The target is a DUF4180 domain-containing protein from Treponemataceae.

Target sequence: METREFNIQGIRILEILDEDLILNGPQDLLDIVSDYSIKRIVFRKEQITGDFFDLSTGLAGEILQKASNYKLYIGIVGDFENLESKSLRDFIWESNQTRQIVFKKTVKEVLRAFVK

Starting binder: MSKKTLSIDLVPEDGEGSLDVVIKAEDDSEEEYIIDSKELKEIVKSLRKNKKASFGFLDEDGDIKLFSIQTDSDNPKDIKASDIKKGKVKIELI

All structures and binding outcomes here are computational predictions, and none has been measured.

## Variant 1: E42D/I64L

The binder's helical E42 only grazes target N7 and R12, while its strand residue I64 rests against target I8, L111 and R112. The replacements are predicted to improve binding, making this the current lead. D42 hydrogen-bonds to target N7, L64 keeps the hydrophobic contacts with I8 and L111, and binder G56 adds a backbone hydrogen bond to target Q9. Either replacement could be responsible.

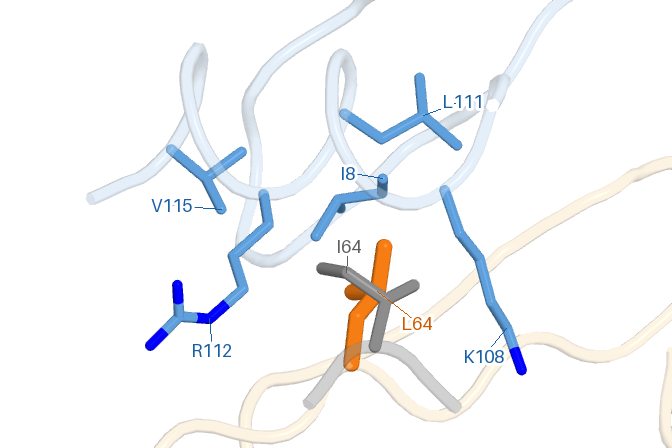
I64L beside target I8, L111 and R112, with the old side chain gray, the new one orange and target residues blue. Dashes in these pictures mark polar contacts in a single prediction; some don't hold up in repeat predictions, and the text doesn't count them.

## Variant 2: L66M/I94K

Binder L66 lies against target F6, I8, K108 and L111, and the terminal I94 brushes K108. This variant ranks lower than the current lead. M66 loses I8, so flexible methionine may fill the patch less well, while K94 remains peripheral.

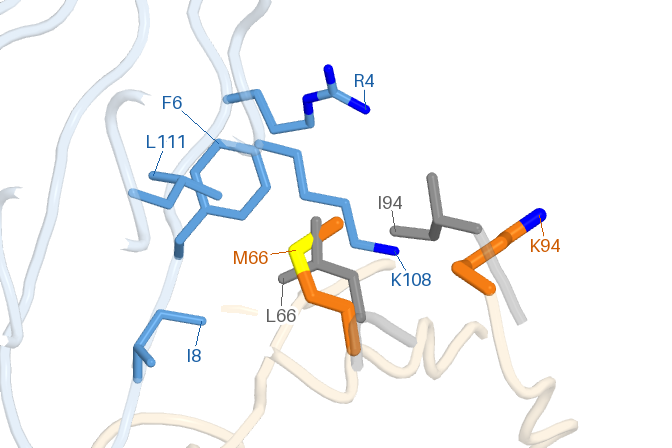
L66M/I94K near target F6, I8, K108 and L111.

## Variant 3: S54Y/L64D

Binder S54 touches target F6 and pairs with the backbone of N7, and L64 covers I8 and L111. Predicted affinity decreases sharply, and no reliable complex emerges. Burying aspartate against hydrophobic side chains is probably costly, though tyrosine could also crowd the paired strands.

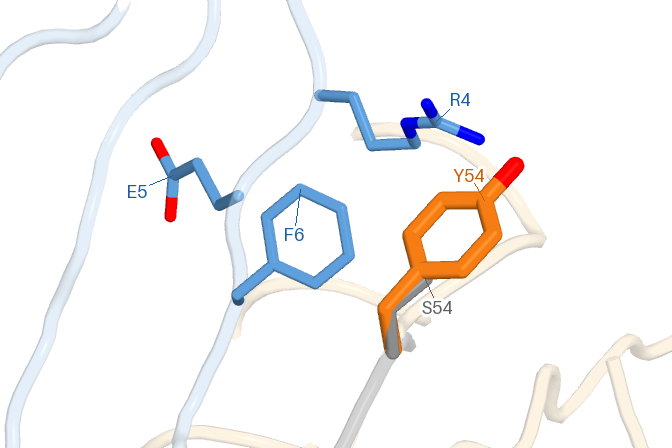
S54Y with target R4, E5 and F6.

## Variant 4: E39F/D42H/F55N/L64I

Binder E39 contacts target N7 and hydrogen-bonds to the Q9 backbone, D42 bonds to N7, F55 skims N7, and L64 meets I8 and L111. The modelled interface deteriorates. F39 hardly reaches Q9, H42 leans on Q9 and G10, and I64 trades I8 for R112. Both helix hydrogen bonds disappear, but their share of the loss is uncertain.

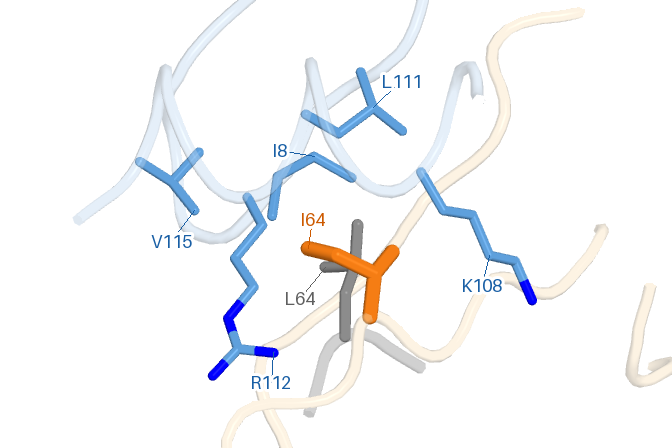
L64I among target I8, L111 and R112.

## Variant 5: E39V/D42E/L64I/T71L

Binder E39, D42 and L64 start from those same contacts, and loop residue T71 has no steady partner. The ranking is essentially unchanged, so the current lead stays. V39 and E42 scarcely touch the target, and I64 again exchanges I8 for R112. A salt bridge from binder D63 to target R112 and a backbone hydrogen bond from binder I94 to target K108 may compensate.

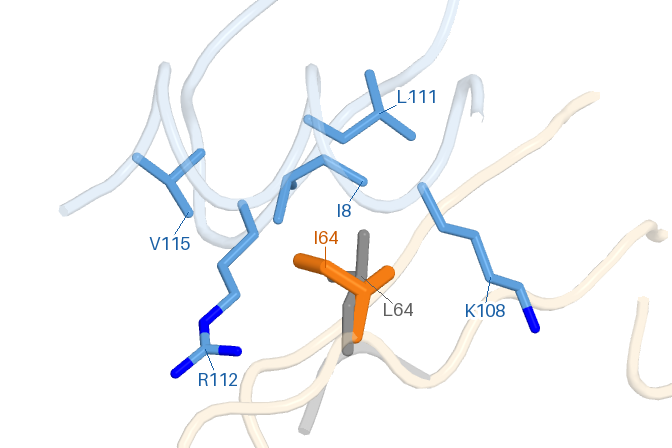
L64I with target I8, L111 and R112.

## Variant 6: D28G/S54V

Binder D28 makes no lasting target contact, while S54 sits against target F6 and the N7 backbone. The pair is predicted to stabilize the complex and is carried forward. V54 adds contact with target R4 and a backbone hydrogen bond to E5, which binder S46 now also bonds to. Valine favors strands and may extend the pairing, although G28 could contribute indirectly.

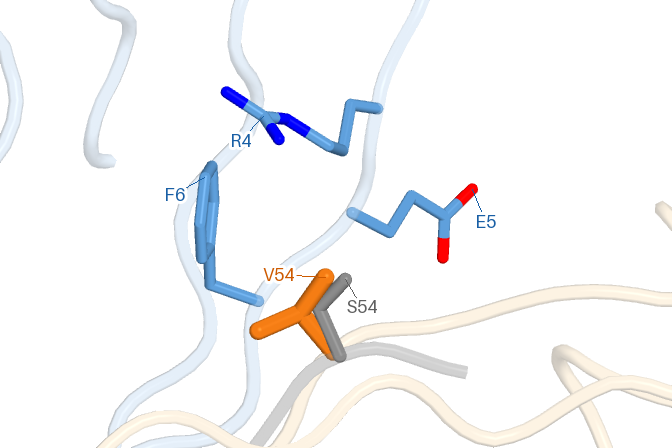
S54V beside target R4, E5 and F6.

## Variant 7: V54D/S73D

Binder V54 touches target R4 and F6 and pairs with E5 and N7, whereas loop residue S73 has no regular contact. These replacements are predicted to impair binding. D54 forms a salt bridge with R4, but its backbone bond to E5 goes, as does the bond from binder S46. Binder K52 also ends up near the like-charged R4. The salt bridge may not repay these costs in this setting.

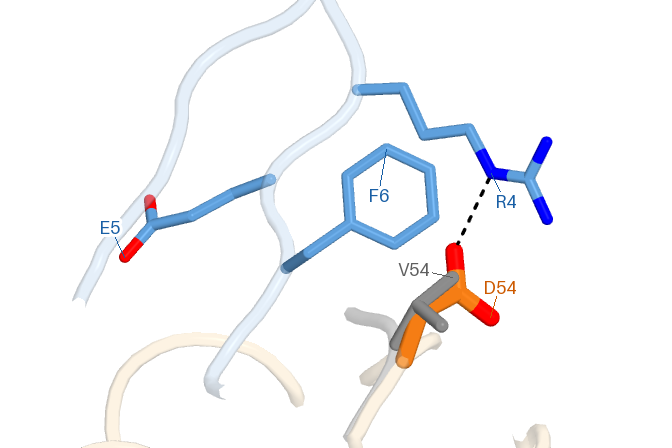
V54D with target R4, E5 and F6.

## Variant 8: K52G/L64F

Binder K52 has no steady target partner, and L64 nestles against target I8, K108 and L111. The variant ranks far lower. F64 reaches further, to R112 and V115, but binder L58 loses target V115 and binder L66 loses L111. The ring may displace its neighbors, and glycine may loosen the binder's strand.

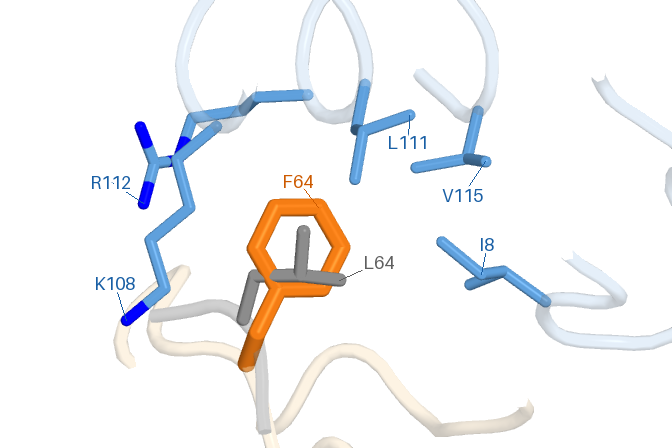
L64F among target I8, K108, L111, R112 and V115.

## Variant 9: F55Y/L64A

Binder F55 just grazes target N7, while L64 occupies the patch formed by I8, K108 and L111. The changes are predicted to destabilize the complex severely, leaving no dependable binding pose. Alanine is probably too small for the patch, though the tyrosine's effect cannot be separated.

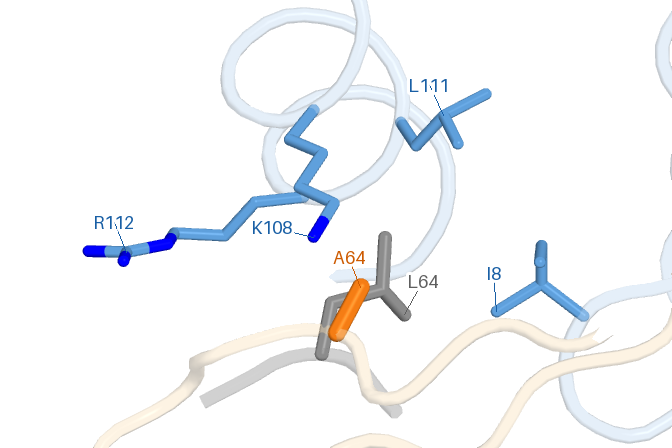
L64A facing target I8, K108, L111 and R112.

## Variant 10: E39M/S46E/V54D/K85S

Binder E39 lies along target N7, Q9 and G10, S46 hydrogen-bonds to E5, V54 touches R4 and F6, and K85 has no stable contact. Predicted affinity increases, and this becomes the current lead. M39 rests on N7 and Q9, D54 forms a salt bridge with R4, and binder F55 and F57 settle against N7 and Q9. E46 contacts target E5 despite their like charges. Since V54D also appeared in a lower-ranking variant, the accompanying replacements probably matter.

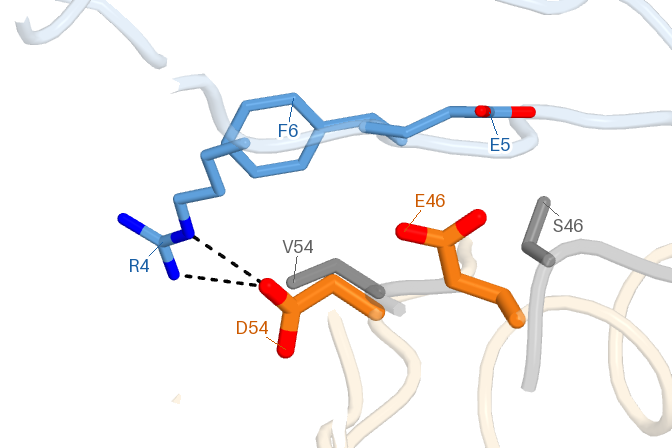
V54D/S46E beside target R4, E5 and F6.

## Variant 11: D42N/L64W

Binder D42 is now only loosely near target N7 and R12, and L64 still meets I8, K108 and L111. The variant falls far down the ranking, with no credible modelled complex. D42N is chemically mild, so tryptophan's bulk is the likelier cause, echoing the phenylalanine variant.

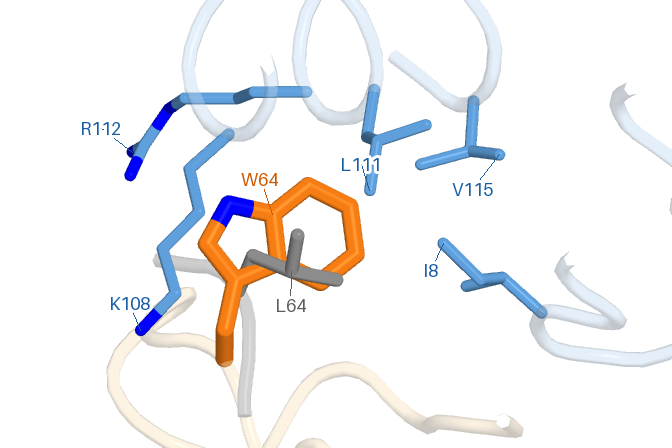
L64W with target I8, K108, L111, R112 and V115.

## Variant 12: M39Q/D42S/K52R/G62S

Binder M39 covers target N7 and Q9, D42 skims N7 and R12, K52 is near R4, and the G62 backbone bonds to R112. The modelled interface deteriorates markedly. Yet Q39 and S42 both hydrogen-bond to N7, and R52 and S62 keep their predecessors' contacts. Apart from the lost Q9 contact, little here explains the drop; serine might strain a backbone shape suited to glycine.

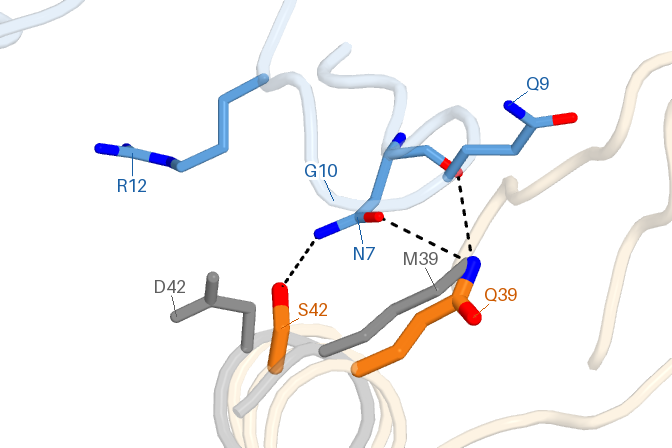
M39Q/D42S near target N7, Q9, G10 and R12.

## Variant 13: M39P/L58A

Binder M39 lies on target N7 and Q9, while L58 touches Q9 and V115 and bonds to Q9 through its backbone. The pair is predicted to impair binding substantially. A58 retains the hydrogen bond but loses both side-chain contacts, and P39 meets only G10. Lost hydrophobic cover and a helix distorted by proline are both plausible causes.

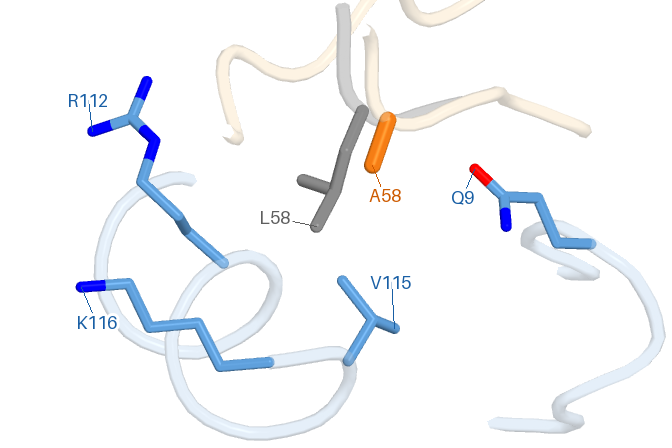
L58A beside target Q9, V115 and K116.

## Variant 14: K52F/D54S/L58Q/L66A

Binder K52 and D54 flank target R4, L58 contacts Q9 and V115, and L66 contacts F6, K108 and L111. Predicted affinity decreases steeply, and no convincing pose is found. The starting binder tolerated serine at 54, so losing two interface leucines is the stronger suspect.

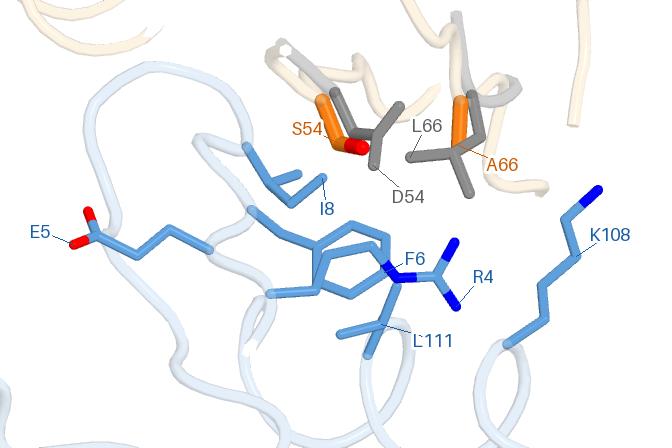
D54S/L66A with target R4, F6, I8, K108 and L111.

## Variant 15: V11K/D14K/E16D/D42W

Binder loop residues V11, D14 and E16 have no consistent target contacts, and D42 only brushes target N7 and R12. The modelled interface improves, giving a new current lead. W42 spreads across target E5, F6 and N7 and hydrogen-bonds to E5, as the indole's broad face and NH group allow. It is the likeliest contributor, although the loop replacements, still without contacts, were not tested separately.

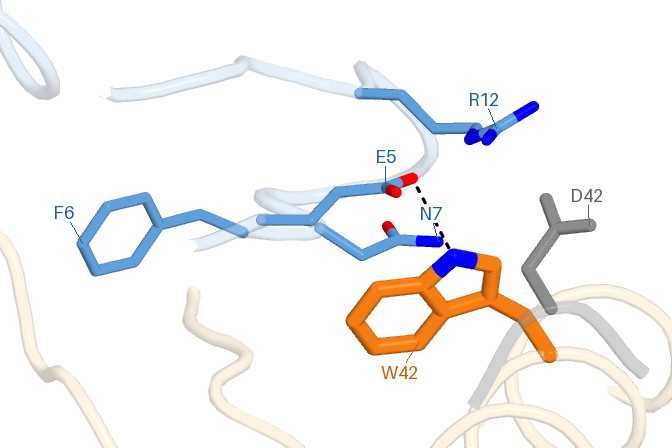
D42W with target E5, F6, N7 and R12.

## Variant 16: D54N/F57L/L64I/I94V

Binder D54 forms a salt bridge with target R4, F57 touches Q9, L64 meets I8, K108 and L111, and the I94 backbone bonds to K108. The variant ranks much lower. N54 cannot keep the salt bridge, L57 hardly reaches Q9, V94 loses its contact, and binder L58 loses its bond to Q9. I64 shifts toward R112 and V115. Several modest losses probably add up.

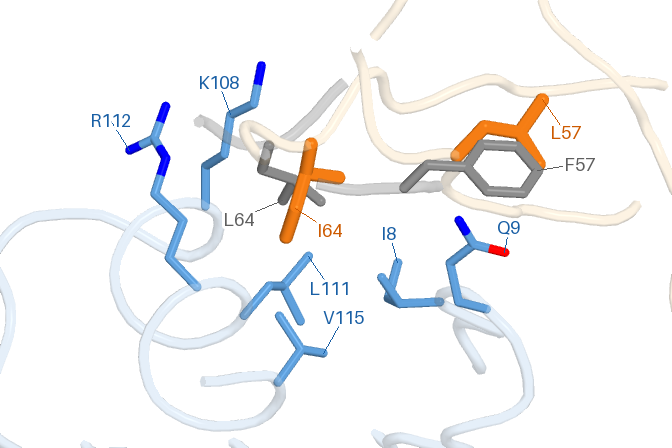
L64I/F57L near target I8, Q9, L111, R112 and V115.

## The resulting design

Variant 15 is the best overall and ranks far above the start, with a confidently predicted interface. It carries V11K/D14K/E16D/D28G/E39M/E42W/S46E/S54D/I64L/K85S.

Final binder: MSKKTLSIDLKPEKGDGSLDVVIKAEDGSEEEYIIDSKMLKWIVKELRKNKKADFGFLDEDGDLKLFSIQTDSDNPKDIKASDISKGKVKIELI

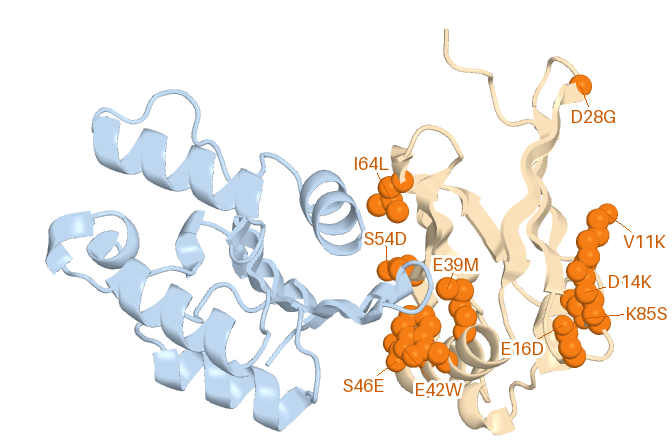
The final complex, with the target pale blue, the binder pale orange and side chains that differ from the start as orange spheres.

## What this target wants

The predictions favor a binder strand whose backbone, at positions 54 to 58, pairs with target N7 and Q9. Beside it they favor medium-sized hydrophobic side chains: L58 against target V115, L64 against I8 and L111, and L66 against F6 and L111. Isoleucine can serve at 64, but every variant with a tiny, charged or aromatic residue there ranks far lower, as do those shortening L58 or L66 to alanine, always alongside other replacements.

On the binder's helix, the favored combination is methionine at 39 and tryptophan at 42, covering the target strand from E5 to Q9, with binder F55 and F57 also touching N7 and Q9. At the edges, acidic D54 and D63 meet target R4 and R112, though position 54 also does well as valine. The predictions argue for keeping G62, avoiding proline at 39, and not giving up snug hydrophobic contact merely to add a hydrogen bond or salt bridge.